The binder covers a patch on a TIGR04076 family protein from candidate division Zixibacteria, where a largely hydrophobic helical stretch lies among loops carrying polar and acidic side chains. The binder is a helical miniprotein of 79 residues.

Target sequence: MAKKKVGSKKIPDIKVEVKSVKGKCALGHKPGEVFYFQGGTTPENLCVEAMLTVIPTARTLMFKGTHFWVSDPDAIEVCCPDPVNLVVFEVRRLKKKLG

Starting binder: SREWRRLYRILLEAIDEGDLKRAKYALNRFMHRNPGGAYIDIALLAAYVILTGARQGVSKEAIKAALRIVDEIARRLLQ

The predicted pose of the binder on its target:
């Protein structure tokens, strides 16, 4: 029995890109690395600690929200909670669905 | 939920062993395989308790006590 993805509900896909790393990420994230939320699913291999900030942000964008303090309505930068090995991510809602 | 009970046991073991990497992988896999919003939210709460607690120097005993509360919530929400 095939499991249907939430993406069939016209929820936009979300792209998460590592923009910068201060120090050395314990899970090895590096600038340019990309992850996707396809419909309601979460990406594999994105650090769960980073997901504490990324998932709420992705949900805002996924459900037609915006972040009023940011000029781009489709994207925002967030970071992981590790101030020593700080990873900054861009979270962007996509206009076209992936696959 | 059978999936949550399995995760909860893994998390308790990971906490006892101090193996936060094991906890991270188990949490990520659980969220990926259970895309329902309640499942993801419970996993995020567990992640916060364990990983933020560890980062702030919270004892293993206190982390496990807080995780027991998460388990109680999960049992009611993920039936």
């Amino acid at each position: 029995m095939a499991k249907k993805k939430v993406g069939s509900k016209k929820i936009p896909d979300i792209k998460v890109e590592v923009k910068s790393v201060k120090g050395k990420c314990a899970l090895g994230h590096k600038p340019g690395e990309v992850f996707y939320f396809q419909g309601g699913t979460t990406p594999e291999n994105l650090c769960v600690e980073a997901m504490l900030t990324v998932i709420p942000t992705a949900r805002t964008l996924m459900f037609k929200g915006t972040h009023f303090w940011v000029s781009d309505p489709d994207a925002i930068e967030v970071c992981c909670p590790d101030p020593v090995n700080l990873v900054v991510f861009e979270v962007r809602r996509l206009k076209k669905k992936l696959g | 939920s059978r999936e949550w009970r399995r995760l909860y046991r893994i998390l308790l073991e990971a906490i006892d062993e101090g193996d936060l990497k094991r906890a991270k992988y188990a949490l990520n896999r659980f969220m990926h395989r259970n895309p329902g919003g309640a499942y993801i939210d419970i996993a995020l709460l567990a992640a916060y308790v364990i990983l933020t607690g560890a980062r702030q120097g919270v004892s293993k005993e206190a982390i496990k006590a807080a995780l027991r509360i998460v388990d109680e919530i999960a049992r009611r929400l993920l039936q």

All structures and binding effects here are predicted by computer, not measured in a laboratory. Every replacement is in the binder, and each mutant is built on and compared with the baseline, the best design so far.

In binder helix 2, L27 and N28 rest on target V48, and N28 hydrogen-bonds to the target's L46 backbone. In helix 3, L44 covers target M51, L52 and I55. Do L27->I, N28->W and L44->I give better affinity than the starting design has?

Prediction: No, far poorer affinity. No reliable bound arrangement emerges. Tryptophan may be too bulky, or isoleucine's branch near the backbone may fit badly.

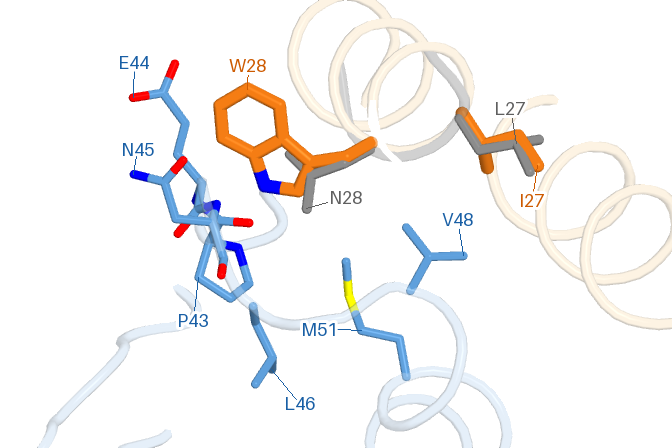
N28->W and L27->I overlaid on the baseline pose, with old side chains gray, new ones orange, and target residues including L46, V48 and M51 blue. Only one of the repeated predictions is pictured each time, with dashes for its possible hydrogen bonds; the text follows the consensus of the predictions, so the two can differ.

Binder loop residue G36 has no lasting target contact, while L51 in helix 3 lies against target E49. Is the effect of G36->S and L51->F on affinity positive, negative or null?

Prediction: Positive, and this becomes the baseline. S36 remains free and F51 stays on target E49. Binder K24 and Y25 gain target C47 and L27 respectively, while N28 leaves target V48. The larger ring may adjust how the helices sit, though serine could also contribute.

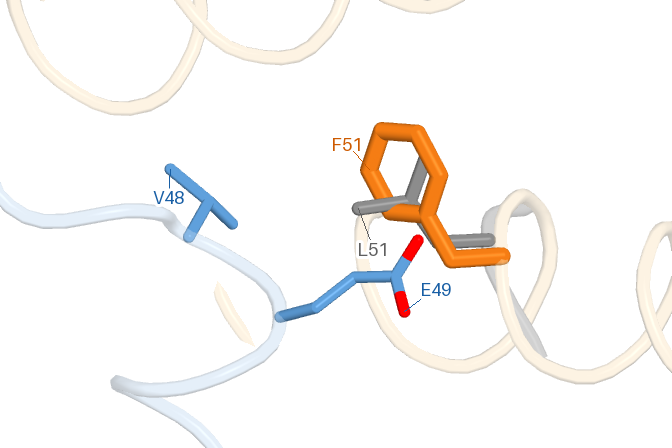
L51->F beside target V48 and E49.

Binder M31 in helix 2 touches target V48 and M51, and D41 in helix 3 forms a salt bridge with target R59. Good or bad for binding: M31->Q with D41->K?

Prediction: Very bad. The binder cannot be placed with confidence. Glutamine brings a polar amide to a greasy patch and lysine faces a like charge, so either could be responsible.

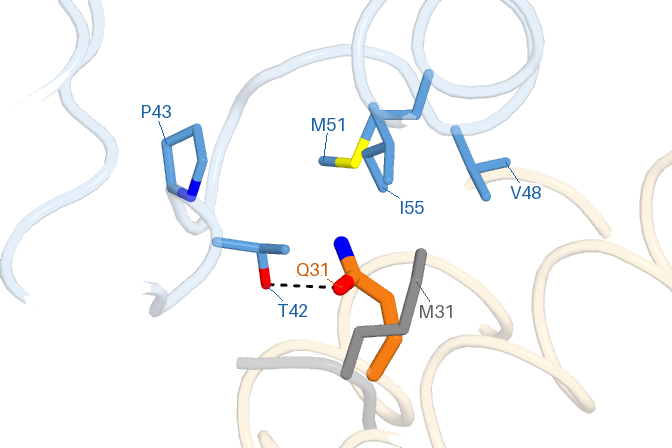
M31->Q near target T42, V48 and M51.

Binder K24 in helix 2 touches target C47 and pairs with target E49, while I40 in helix 3 meets target T42. What happens to binding with K24->M and I40->V?

Prediction: It gets much weaker. M24 lies against target L27, C47 and V48, V40 keeps target T42, and binder R55 gains target P81. The added packing apparently cannot make up for the lost salt bridge, the shorter side chain at 40, or both.

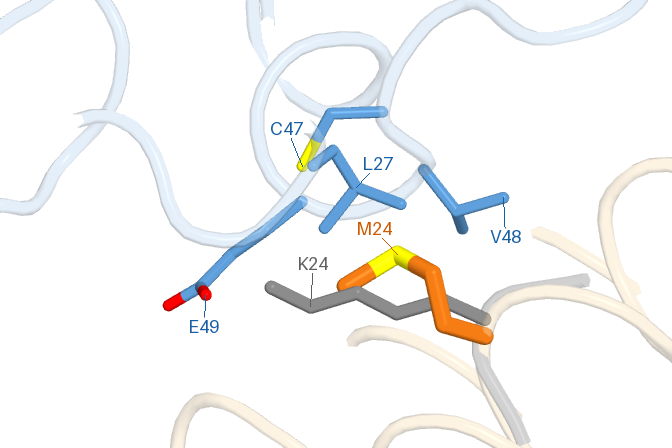
K24->M among target L27, C47, V48 and E49.

Binder L20 in helix 2 has no regular target partner, and G37 in helix 3 only grazes target R59. Would I regret ordering L20->R with G37->V?

Prediction: No, binding improves, and both replacements carry forward. R20 forms a salt bridge with target E49, while V37 still just brushes target R59. The new charge pair is a likely explanation, although valine's part is not tested separately.

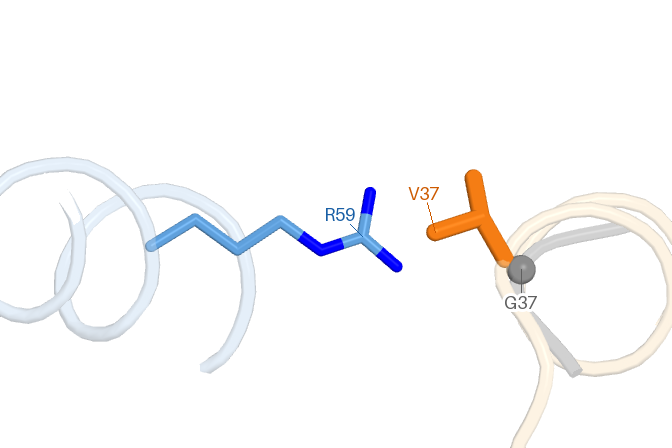
G37->V beside target R59.

Along binder helix 3, I40 touches target T42, L44 covers target M51, L52 and I55, and F51 meets target E49. Do I40->R, L44->H and F51->Y improve on the baseline's affinity?

Prediction: No, affinity is far poorer, with no dependable model of the complex. All three replacements add polar groups to a nonpolar face, probably making it costlier to bury.

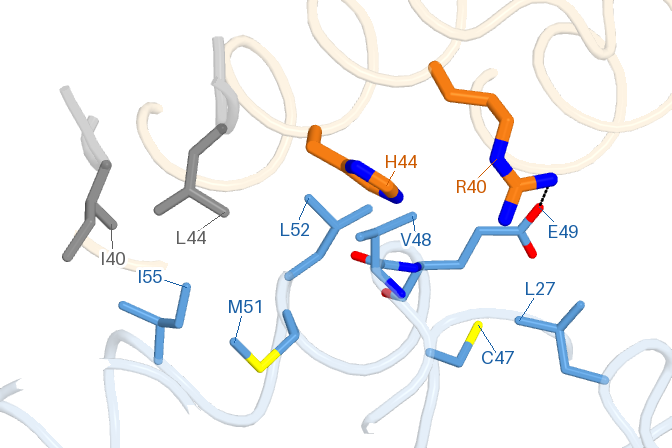
L44->H and I40->R with target V48, M51, L52 and I55.

Binder I40 still sits on target T42, and L44 on the target's hydrophobic helical stretch. Is the effect of I40->E and L44->I positive, negative or null?

Prediction: Strongly negative. The binder's position becomes uncertain. Glutamate may lose water without gaining a charged partner, and isoleucine, though hydrophobic, may not reproduce leucine's fit.

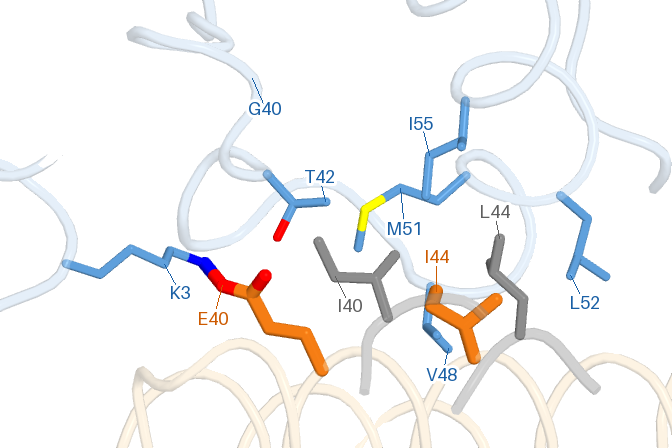
L44->I and I40->E near target T42, M51, L52 and I55.

Binder I15 in helix 1 and G18 in the following loop make no persistent target contact, while N28 hydrogen-bonds to the target's L46 backbone. Good or bad for binding: I15->V, G18->D and N28->M?

Prediction: Good, and all three join the baseline. V15 and D18 stay off the interface, but M28 spreads across target L27, N45, L46, C47 and V48. Target V48 gains binder K24 and A47 and loses binder M31. Flexible methionine's broad packing plausibly outweighs the lost hydrogen bond, though the other replacements may help indirectly.

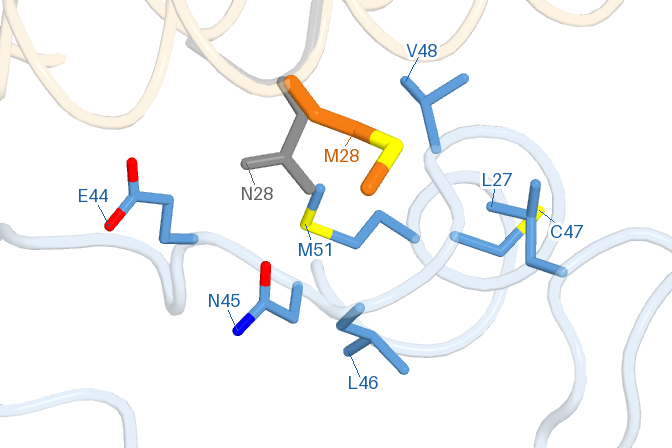
N28->M among target L27, N45, L46, C47 and V48.

Binder R20 pairs with target E49, loop residue P35 rests on target T41, and Y48 in helix 3 skims target L52. What happens to binding with R20->M, P35->V and Y48->N?

Prediction: It weakens sharply. M20 loses hold of the target, V35 keeps target T41, and N48 meets target L52. Binder M31 gains packing and a backbone hydrogen bond with target T42. Losing the salt bridge or proline's rigidity may outweigh these additions.

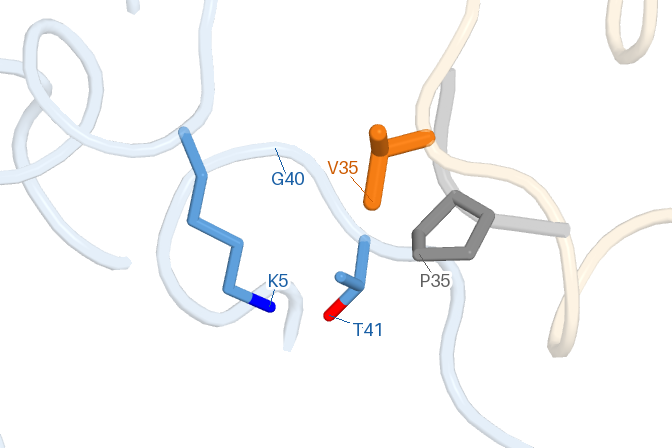
P35->V near target K5, G40 and T41.

Binder L27 leans on target V48, and L44 on target M51, L52 and I55. Would I regret ordering L27->I with L44->K?

Prediction: Probably, as binding gets much worse. No convincing complex forms. Burying lysine's charge among hydrophobic side chains is a likely cost, and isoleucine may add to it.

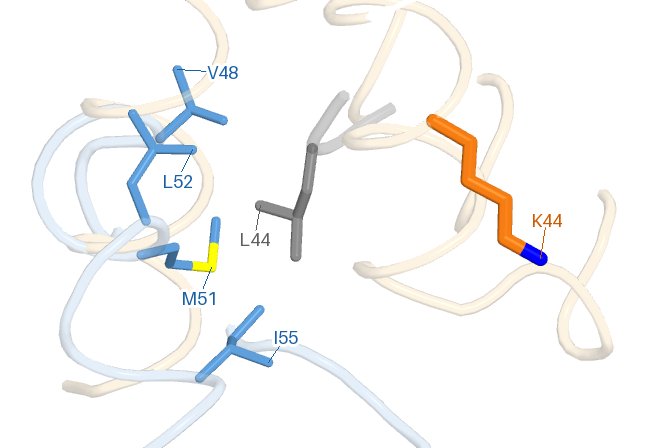
L44->K overlaid on the baseline pose, with target V48, M51, L52 and I55.

In binder helix 3, A47 nestles against target V48, while R55 forms a salt bridge with target E49 and touches target D82. Do A47->L and R55->N give better affinity than the baseline has?

Prediction: No, much poorer affinity, and the binding geometry is unresolved. Leucine may crowd a space suited to alanine, while short, neutral asparagine cannot replace arginine's charge pairing.

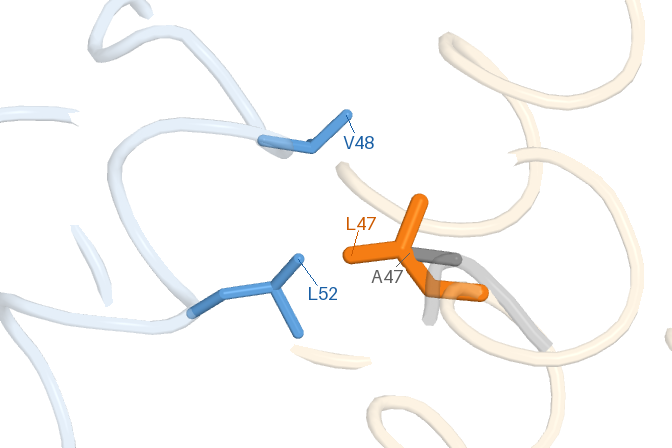
A47->L beside target V48 and L52.

In binder helix 2, K21 hydrogen-bonds to the target's A26 backbone and Y25 covers target L27. Binder D41 pairs with target R59. Is the effect of K21->L, Y25->Q and D41->S positive, negative or null?

Prediction: Strongly negative. L21 merely brushes target L27, Q25 has no lasting partner, and S41 hardly reaches target R59. Binder M31 gains packing and a backbone hydrogen bond with target T42, apparently too little to offset the losses around the rim.

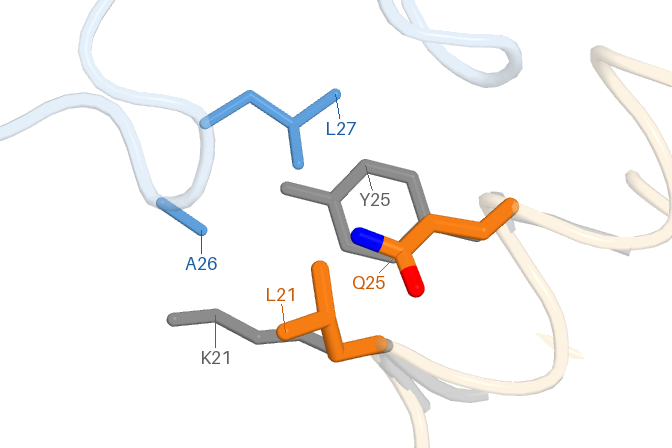
K21->L and Y25->Q beside target A26 and L27.

Binder K21 bonds to the target's A26 backbone, while K24 runs along target L27, C47 and V48 and pairs with target E49. Good or bad for binding: K21->R with K24->I?

Prediction: Very bad, with no trustworthy placement of the binder. Arginine preserves the charge at 21, so suspicion falls more on isoleucine, which lacks lysine's reach and charge.

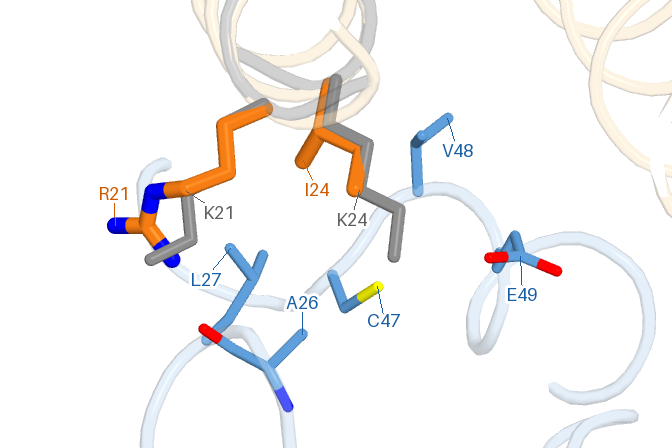
K24->I and K21->R overlaid on the baseline pose, with target A26, L27, C47 and E49.

Binder K24 pairs with target E49. Further along helix 2, H32 makes backbone-mediated hydrogen bonds with target T42 and touches target E44. What happens to binding with K24->Y and H32->Y?

Prediction: It gets far weaker, and no clear binding mode remains. Tyrosine cannot keep the salt bridge at 24, and its larger ring may disturb the hydrogen bonding at 32.

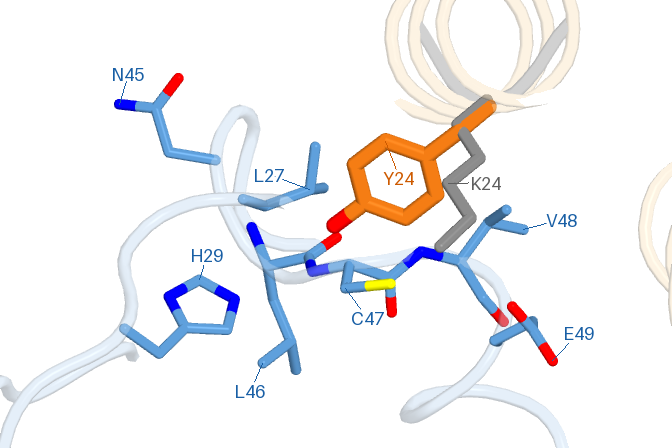
K24->Y overlaid on the baseline pose, with target L27, C47, V48 and E49.

Binder Y25 lies on target L27, and D41 pairs with target R59. Would I regret ordering Y25->F with D41->W?

Prediction: Probably, since binding is much worse. The complex is too uncertain to assign contacts. Phenylalanine keeps the ring at 25, so trading a salt bridge for bulky tryptophan seems the likelier problem.

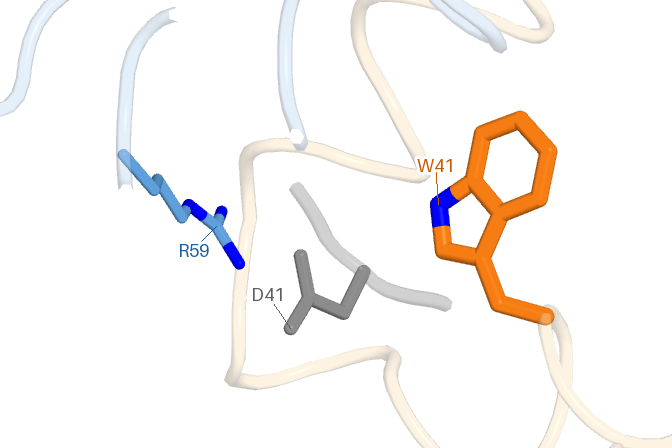
D41->W overlaid on the baseline pose, beside target R59.

Binder R20 pairs with target E49, and L44 sits against target M51, L52 and I55. Do R20->N and L44->R raise affinity above the baseline's?

Prediction: No, affinity is far poorer, and the binder finds no well-defined position. The mutant probably suffers both from removing a charge that has a partner and from adding one in hydrophobic surroundings.

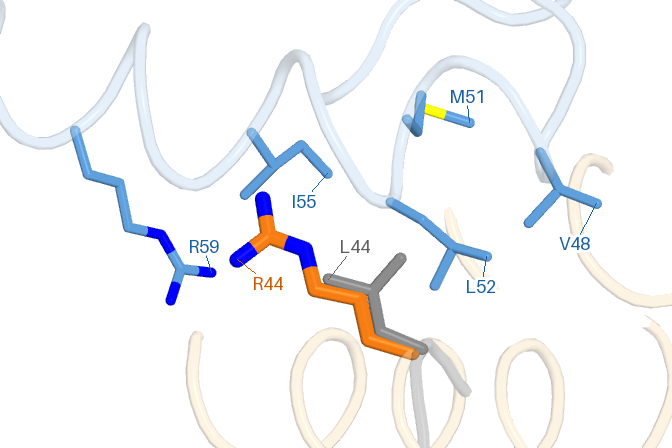
L44->R overlaid on the baseline pose, with target M51, L52, I55 and R59.

Binder M31 touches target M51, while H32 hydrogen-bonds with target T42 and rests on target E44. Is the effect of M31->K and H32->S positive, negative or null?

Prediction: Strongly negative. K31 touches target T42 and M51 and hydrogen-bonds to T42 and the target's P43 backbone. S32 keeps only target E44, and binder M28 and P35 lose target L46 and T41 respectively. The new bonds may not repay the burial of a charge and the loss of histidine's interactions.

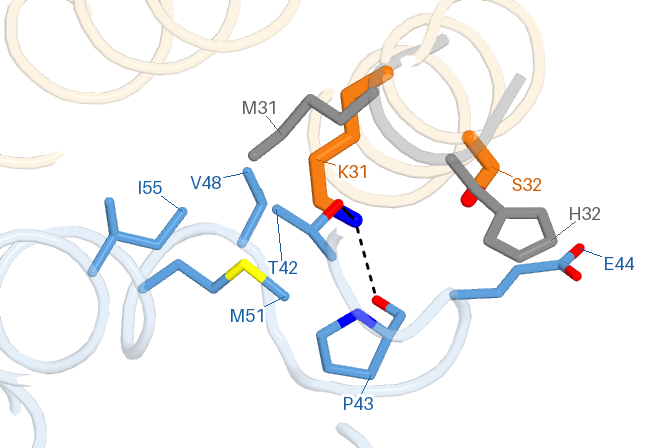
M31->K and H32->S near target T42, P43, E44 and M51.

The best design overall carries I15->V, G18->D, L20->R, N28->M, G36->S, G37->V and L51->F. It is predicted to bind far better than the starting design, and its interface is modelled with confidence.

Final binder: SREWRRLYRILLEAVDEDDRKRAKYALMRFMHRNPSVAYIDIALLAAYVIFTGARQGVSKEAIKAALRIVDEIARRLLQ

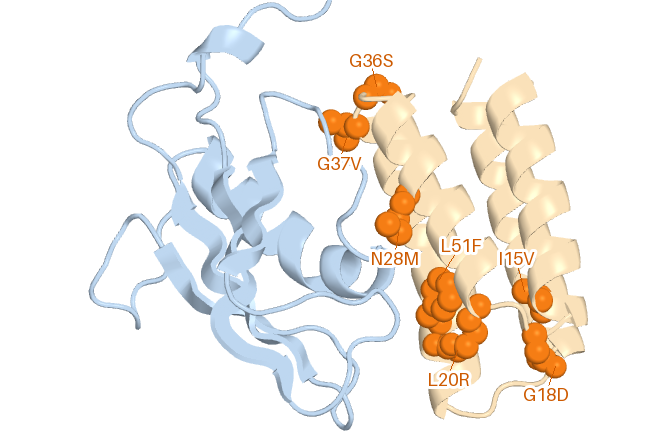
The final complex, with the target pale blue, the binder pale orange, and side chains that differ from the start as orange spheres.

Because every mutant combines replacements, preferences at individual positions are inferences. The predictions favor a hydrophobic center: binder L27 and small A47 against target V48, M31 against target M51, and L44 across target M51, L52 and I55. They also favor flexible methionine at binder position 28 along the target's N45 to V48 stretch, and phenylalanine at 51 over target V48 and E49.

Around that center, they favor complementary charges, with binder R20, K24 and R55 surrounding target E49 and binder D41 facing target R59. At one edge, binder K21 and Y25 supply a hydrogen bond and a ring to target A26 and L27. At the other, hydrogen-bonding H32 and nonpolar P35 and I40 hold the target loop around T41 and T42. The changes to avoid, on these predictions, are polar or charged side chains at binder positions 31, 40 and 44, isoleucine at 27 or 44, tryptophan at 28, extra bulk at 47, and any replacement that gives up a salt bridge to target E49 or R59.